# Side-chain swaps in a nanobody against a MafI family immunity protein

The target is a MafI family immunity protein from Proteus mirabilis.

Target sequence: MMNEFYNFGLTFSGRLTEEQIKFALSYLEFNEWGIALDTFCTYLCDEDVNINLHEYDTLLRFNQEMGMPLSRNVILYLRNLVSQ

Starting nanobody sequence: EVQLVESGGGLVQPGGSLRLSCAASGFTFNSYTRIHWVRRAPGKGEELVARLRLDNGKTYYADSVKGRFTISADISKNTAYLQMNSLRVEDTAVYYCARIEKTGPPPGSSYIEIHWGQGTLVTVSS

Predicted starting complex, target first:
């Protein structure tokens, strides 16, 4: 899970700034998994980053594994970032 | 009280047009407002139709509606619109508008607030 989420975050190079990715993922160093995921996803929402269905489903799986740190509104907004 | 009320739905033949409206009350659209139109077809999940950002005017459209639908807003009337042209049977759905308000920078699960309308039915049938 740690390596998987970390590597997943790195695939957003070019869609998020390197500073945004680095900041969100830095929470993993403090064992703050929920905060890392929440920070990453709220950056996606703020920047209206288009994601594909696989990426959305992966984020939902991380959310489940981390004890549901994402709010309902963040999850609904992410769904609206799924592009065809 | 914050409300969004959709209107403009109805029965239309394939190839026809409809204009949906989403009127806001209890709050005012501003440059930080984002508007989404979402639809739910019978037996299907929710599908994003269009997004509009009021701060920069940027739009996004689902591929299934691109070139046929246009999202817009008139801030002076506190109303968002979805112009639907060249309608097809597969566009049949309940259409919902959502107003998005972003309350602060990450982190925080309360970063985004979403208000939904009640929905308006669009039926495309010959």
């Amino acid at each position: 899970m740690m390596n998987e989420f970390y590597n997943f975050g790195l695939t957003f190079s070019g869609r998020l700034t390197e500073e945004q990715i680095k900041f969100a993922l830095s929470y993993l160093e403090f064992n703050e998994w929920g905060i890392a995921l929440d920070t990453f996803c709220t950056y996606l929402c703020d920047e209206d980053v288009n994601i594909n269905l696989h990426e959305y489903d992966t984020l939902l799986r991380f959310n489940q594994e981390m004890g549901m740190p994402l709010s309902r509104n963040v999850i609904l907004y992410l769904r609206n970032l799924v592009s065809q | 009280e914050v409300q969004l009320v959709e209107s403009g739905g109805g029965l239309v033949q394939p190839g026809g047009s409809l204009r949906l409206s989403c009127a806001a009350s209890g709050f005012t659209f501003n440059s930080y407002t984002r508007i989404h139109w979402v639809r739910r077809a019978p037996g299907k999940g929710e599908e994003l139709v269009a997004r509009l950002r009021l701060d920069n005017g940027k739009t996004y459209y689902a591929d299934s509606v691109k070139g046929r639908f246009t999202i817009s807003a008139d801030i002076s009337k506190n109303t968002a619109y979805l112009q639907m042209n060249s309608l097809r049977v597969e566009d049949t759905a309940v259409y919902y508008c959502a107003r998005i308000e972003k309350t602060g920078p990450p982190p925080g699960s309360s970063y985004i607030e979403i208000h939904w309308g009640q929905g308006t039915l669009v039926t495309v049938s010959s």

All structures and outcomes here come from computer predictions of the binding interface, not from measurements.

Mutant 1. The starting nanobody is the first baseline, and G108R and S109T alter its CDR3 loop. Gly108 only grazes target Asp38 and Thr42, while Ser109 lies loosely against target Asp38, Pro69, Ser71 and Val74. The pair is predicted to be harmful and is dropped. No reliable binding pose emerges, so contacts cannot explain the loss.

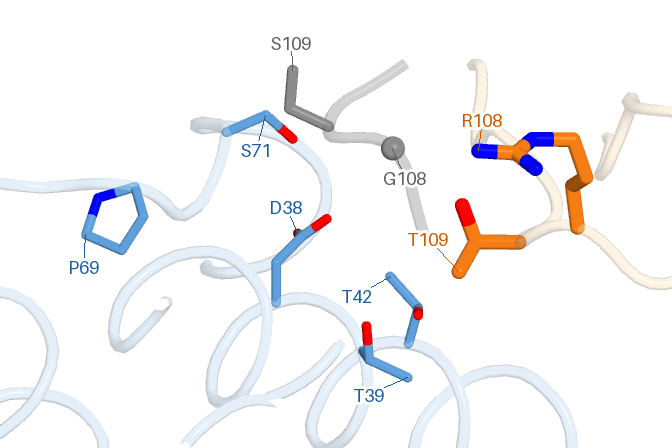
G108R and S109T are laid onto the baseline pose near target Asp38, Thr42 and Ser71, with old side chains gray, new ones orange and target residues blue. These views use one predicted model apiece and draw its polar contacts as dashes; only those that persist from model to model count as bonds in the text.

Mutant 2. I100R and I112F replace two CDR3 isoleucines that rest on target Tyr77. Binder Ile112 also touches target Cys45 and hydrogen-bonds through its backbone to target Asn73. These swaps are predicted to be very harmful. The mutant cannot be placed with confidence, but a charge or a bulkier ring may fit poorly on this largely nonpolar patch.

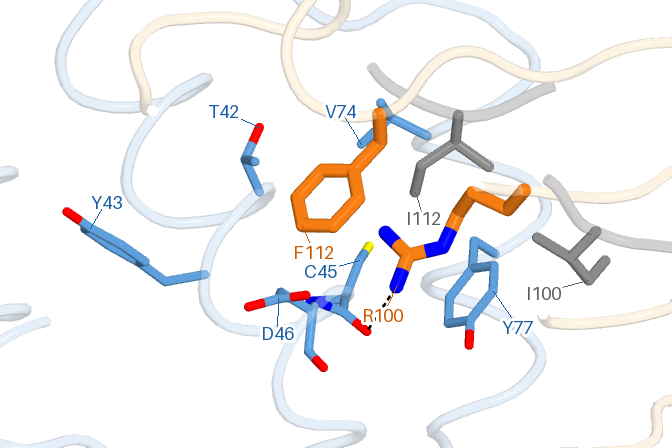
I100R and I112F are shown with target Cys45, Asp46, Val74 and Tyr77.

Mutant 3. R51K in CDR2 is paired with S109N. Binder Arg51 hydrogen-bonds to target Asn50 and the backbone of target Asn80, whereas Ser109 makes only glancing contacts. The predicted effect is harmful, and the baseline stays. The pose is uncertain. Lysine keeps the charge but may not bridge the same partners as arginine, although either swap could be responsible.

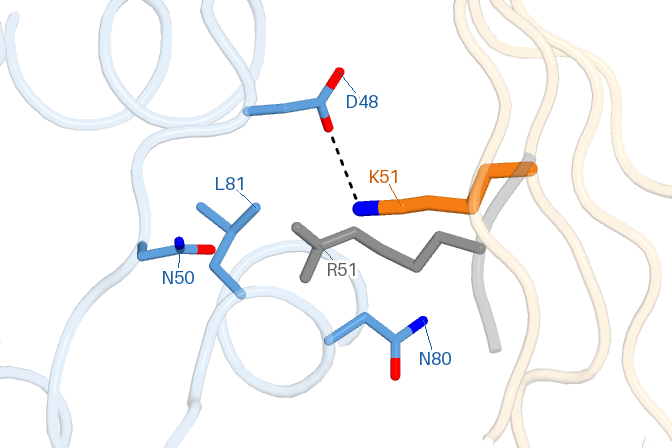
R51K is shown with target Asp48, Asn50, Asn80 and Leu81.

Mutant 4. I100F and K102F put two aromatic rings into CDR3. Ile100 sits against target Tyr77, and Lys102 forms a salt bridge with target Asp46. The combination is predicted to be helpful and becomes the baseline. Binder Phe100 keeps the contact with target Tyr77, and Phe102 covers target Cys45, Asp46 and Tyr77. Binder Arg34 also settles against target Asp46 and Tyr77, while binder Arg53 gains a hydrogen bond to the Asp46 backbone. Broader packing probably outweighs the lost salt bridge, though neither swap can take the credit alone.

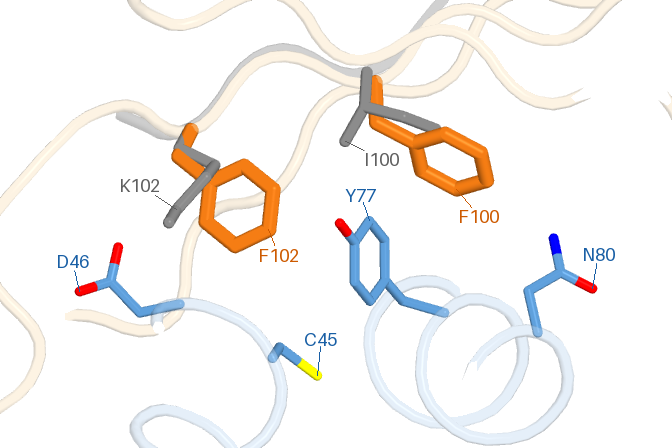
I100F and K102F appear beside target Cys45, Asp46, Tyr77 and Asn80.

Mutant 5. F102I and E113T replace the ring lying on target Cys45, Asp46 and Tyr77 and a glutamate that brushes target Asn73. Together they are predicted to be helpful, and both are carried forward. Ile102 retains target Cys45 and Tyr77, and Thr113 remains peripheral. Neither Ile102 nor binder Arg34 now packs against target Asp46. The contacts do not explain the gain, though removing a negative charge may suit this acidic target.

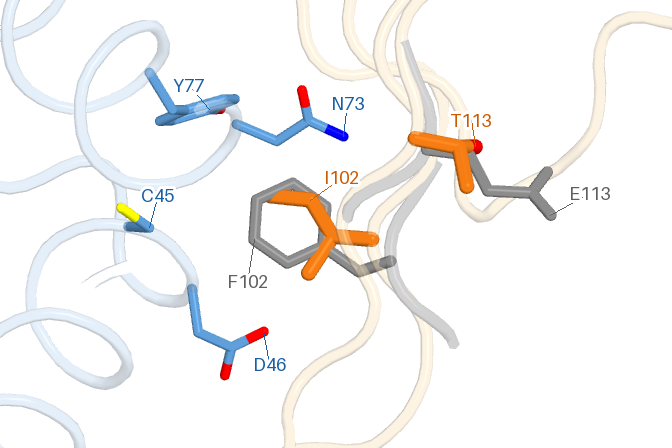
F102I and E113T appear beside target Cys45, Asp46, Asn73 and Tyr77.

Mutant 6. R53T shortens a CDR2 arginine that forms a salt bridge with target Asp48 and hydrogen-bonds to the backbone of target Asp46. This single swap is predicted to be harmful and is not kept. Thr53 manages only a hydrogen bond to target Asp48. CDR3 contacts shift too: binder Ser109 gains hydrogen bonds to target Asp38 and Ser71, while binder Pro107, Ser110 and Ile112 lose packing. The acidic patch appears to favor arginine's reach and charge.

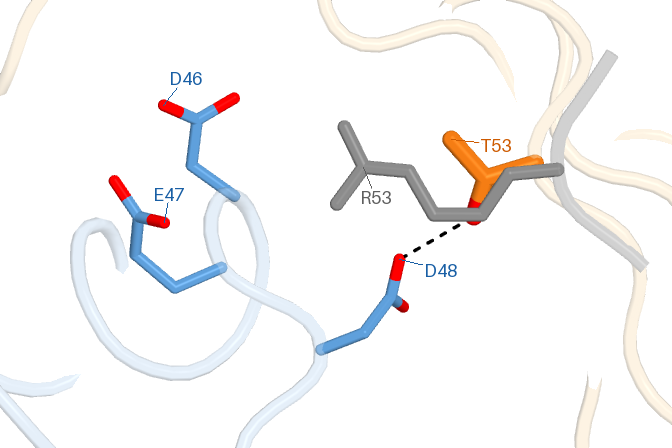
R53T is shown with target Asp46, Glu47 and Asp48.

Mutant 7. R34Y in CDR1 comes with P107A in CDR3. Arg34 forms salt bridges with target Asp46 and Asp48, and hydrogen-bonds to target Tyr77 and the backbone of Cys45 and Asp46. Binder Pro107 leans on target Phe23. A very harmful effect is predicted, with no dependable pose. Tyrosine cannot reproduce arginine's charged network, which is a plausible cause, but losing the rigid proline may also matter.

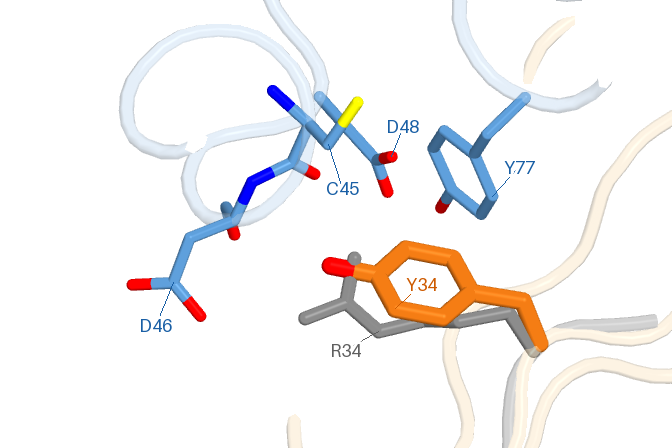
R34Y is laid onto the baseline pose near target Cys45, Asp46, Asp48 and Tyr77.

Mutant 8. N30D changes a CDR1 residue with no consistent target contact, and I114M changes a CDR3 residue resting on target Asn73. The pair is predicted to be harmless but brings no clear gain, so the baseline stands. Asp30 still has no stable partner, and Met114 only skims target Asn73 and Leu76. Contacts gained by binder Phe100 and Ser109 may offset those lost by binder Ser110 and Ile112.

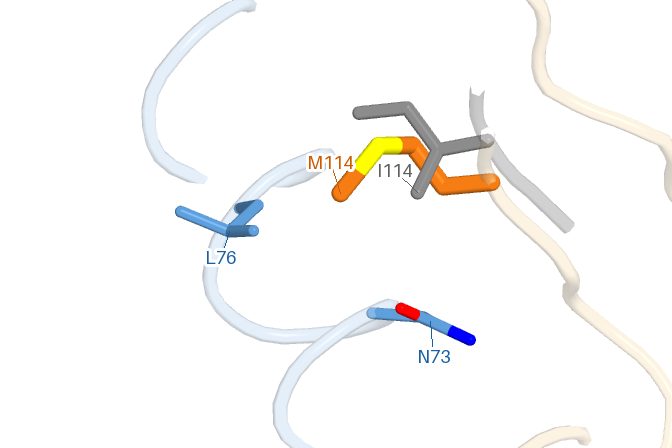
I114M is shown with target Asn73 and Leu76.

Mutant 9. R53Y and I102F place rings in CDR2 and CDR3. Arg53 engages target Asp48 and the Asp46 backbone, and binder Ile102 lies against target Cys45 and Tyr77. The mutant is predicted to be very harmful, and its placement is unresolved. Because Phe102 is accommodated in mutant 4, losing Arg53 is the likelier main cause, although the swaps are not separated here.

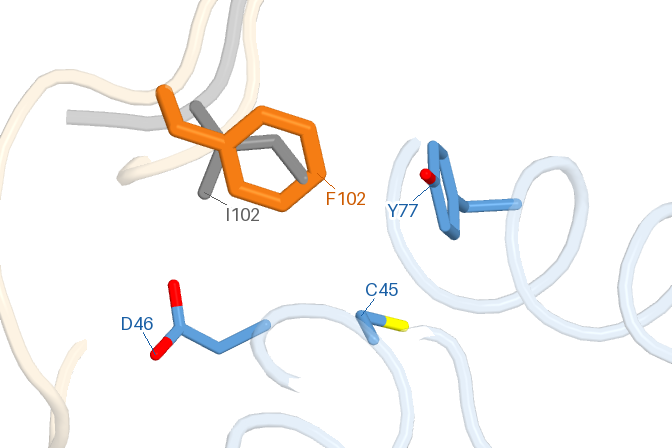
I102F appears beside target Cys45, Asp46 and Tyr77.

Mutant 10. G108F adds a large side chain at a CDR3 glycine that has no lasting target contact in the baseline. The swap is predicted to be helpful and is carried forward. Phe108 packs against target Thr42, Cys45 and Asp46, and its backbone hydrogen-bonds to Thr42. Binder Phe100 gains target Leu76, binder Pro106 gains target Asp46, and binder Pro107 trades target Phe23 for Asp38. Binder Tyr60 and Ser110 lose their packing on target Ser83 and Thr42, respectively. The ring probably fills unused space along the target helix and helps seat the loop.

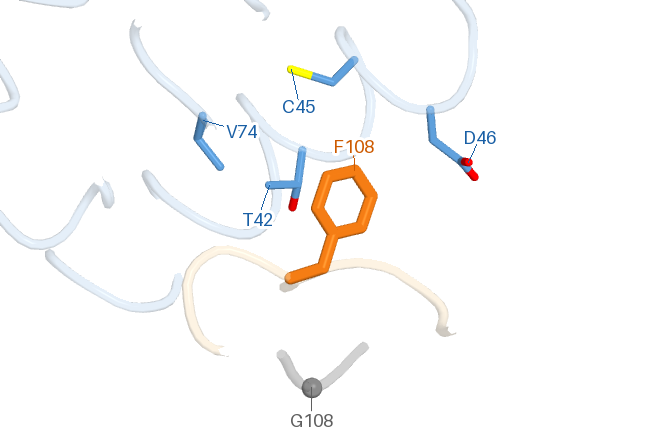
G108F is shown near target Thr42, Cys45, Asp46 and Val74, with the old binder laid onto the new pose.

Mutant 11. F100R and F108R exchange two rings for positive charges. Phe100 lies on target Leu76 and Tyr77, and Phe108 on target Thr42, Cys45 and Asp46. The exchange is predicted to be very harmful. No trustworthy pose results, but the outcome suggests that nearby target acids do not make arginine a substitute for nonpolar packing.

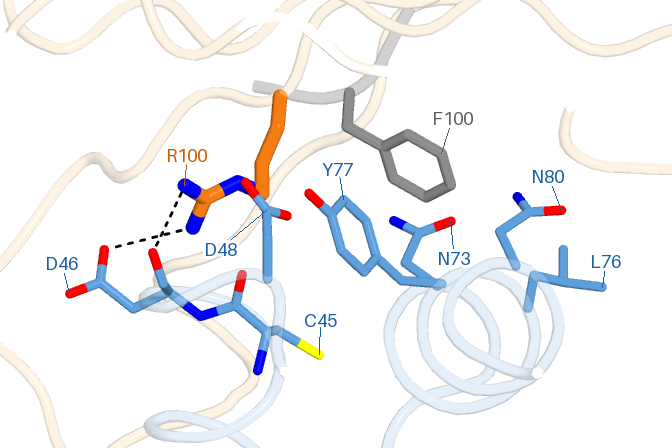
F100R is shown with target Asp46, Asn73, Leu76, Tyr77 and Asn80.

Mutant 12. F100L and F108I put aliphatic side chains in place of the same rings, which cover target Leu76 and Tyr77 and the helix around target Thr42. This pair is predicted to be very harmful. Leu100 keeps target Tyr77 but loses Leu76, and binder Ile108 merely grazes target Asp38. Binder Pro106 and Pro107 lose some packing, and the salt bridge from framework Glu46 to target Arg79 disappears, despite packing gains elsewhere. Hydrophobicity alone seems insufficient, and ring size or shape probably matters at one or both positions.

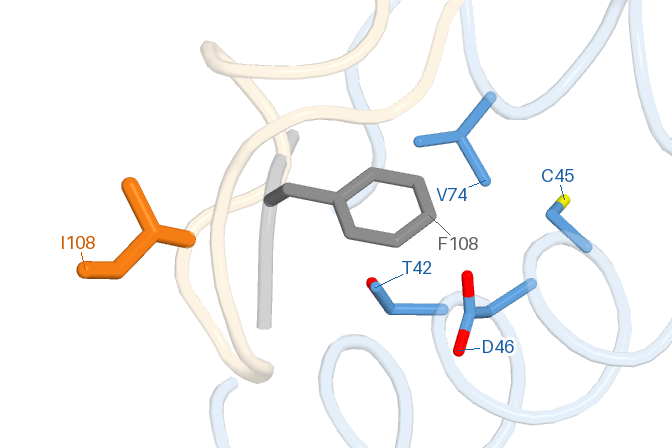
F108I appears beside target Thr42, Cys45, Asp46 and Val74.

Mutant 13. F100R is combined with P107L. Phe100 contacts target Leu76 and Tyr77, and Pro107 contacts target Asp38 and Thr39. The predicted result is very harmful. The nanobody adopts a different pose, in which Arg100 forms a salt bridge with target Asp46 and Leu107 has no regular partner. Every mutant carrying Arg100 fares much worse than its baseline, which suggests a poor fit, although a second swap is always present.

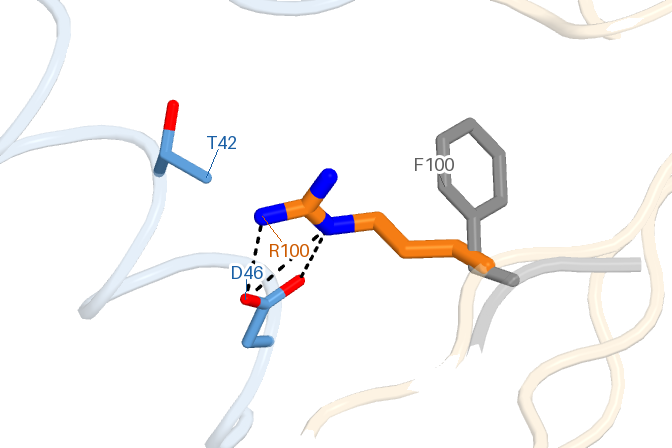
F100R is shown near target Thr42 and Asp46, with the old binder laid onto the new pose.

Mutant 14. R34I removes the arginine that links target Cys45, Asp46, Asp48 and Tyr77, while I114S shrinks the residue on target Asn73. Together the swaps are predicted to be very harmful, and no convincing complex is found. Isoleucine's side chain offers neither salt bridges nor hydrogen bonds, a likely cost to which reduced packing at binder position 114 may add.

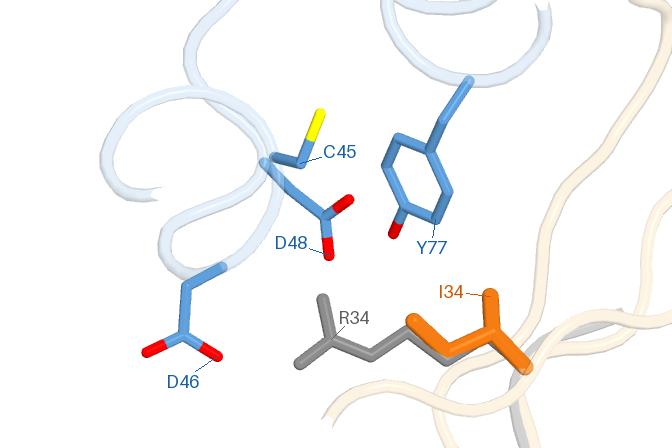
R34I is laid onto the baseline pose near target Cys45, Asp46, Asp48 and Tyr77.

Mutant 15. P107K and F108D introduce adjacent, opposite charges. Pro107 rests on target Asp38 and Thr39, and Phe108 on target Thr42, Cys45 and Asp46. The change is predicted to be very harmful. Lys107 still touches target Thr39, but Asp108 makes only faint contact with target Asp38. Binder Phe100 loses target Leu76, and binder Ser109 loses its hydrogen bonds to target Ser71. Lost ring packing and repulsion from the acidic helix may both contribute.

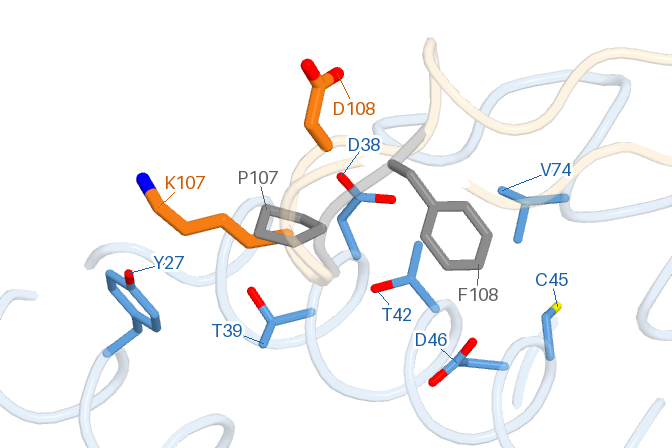
P107K and F108D appear beside target Asp38, Thr39, Thr42, Cys45 and Asp46.

Mutant 16. F108Y adds a hydroxyl to the ring that lies on target Thr42, Cys45 and Asp46. The addition is predicted to be harmful, so phenylalanine stays. Tyr108 gives up those contacts and just brushes target Asp38. Binder Pro106 loses target Asp46 and binder Ser109 loses some hydrogen bonding, although binder Arg51 and Ile112 gain packing. The site probably lacks either room or a partner for the hydroxyl.

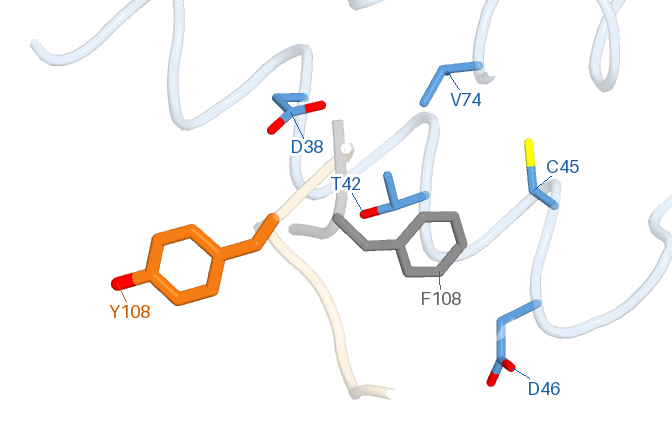
F108Y is shown with target Asp38, Thr42, Cys45, Asp46 and Val74.

Mutant 17. R34H and S109Y alter two polar contacts. Arg34 pairs with target Asp46 and Asp48, and Ser109 hydrogen-bonds to target Asp38 and Ser71. These swaps are predicted to be very harmful and are discarded. With the pose uncertain, the cause can only be inferred: histidine is shorter than arginine and mostly neutral, and tyrosine may crowd the serine's site.

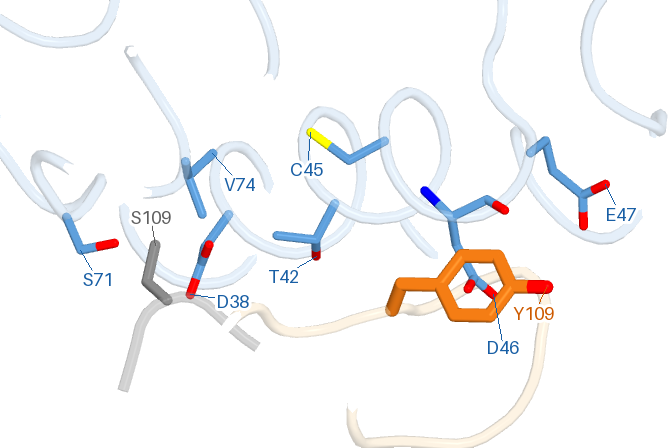
S109Y is laid onto the baseline pose near target Asp38, Thr42, Ser71 and Val74.

The best design overall is mutant 10, which carries I100F, K102I, G108F and E113T relative to the start. Its interface is modelled with confidence and is predicted to be far better than the starting one.

Final nanobody sequence: EVQLVESGGGLVQPGGSLRLSCAASGFTFNSYTRIHWVRRAPGKGEELVARLRLDNGKTYYADSVKGRFTISADISKNTAYLQMNSLRVEDTAVYYCARFEITGPPPFSSYITIHWGQGTLVTVSS

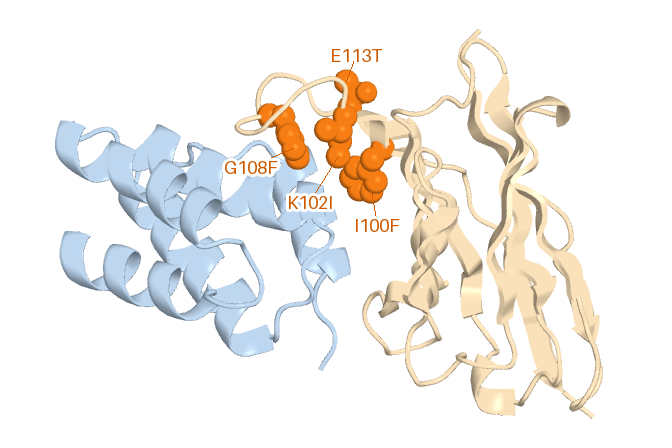
The final complex is shown with the target pale blue, the binder pale orange and the side chains that differ from the start as orange spheres.

The predictions favor a binder that meets target Asp46 and Asp48 with long, positive side chains, here Arg34 and Arg53, and covers the neighboring helices with nonpolar ones. In CDR3, that means Phe100 on target Leu76 and Tyr77, Ile102 and Ile112 on target Tyr77, and Phe108 on target Thr42, Cys45 and Asp46. Single swaps directly support binder Arg53 and Phe108, while the other preferences are inferred from paired swaps.

Around this core, the favored design keeps binder Pro106 and Pro107 against the target helix, a small polar Ser109 beside target Asp38 and Ser71, and binder Arg51 between target Asn50 and Asn80. The predictions argue against replacing the binder's interface arginines, putting charges at positions 100 or 108, trading both of those rings for aliphatic side chains, or adding even a hydroxyl to Phe108.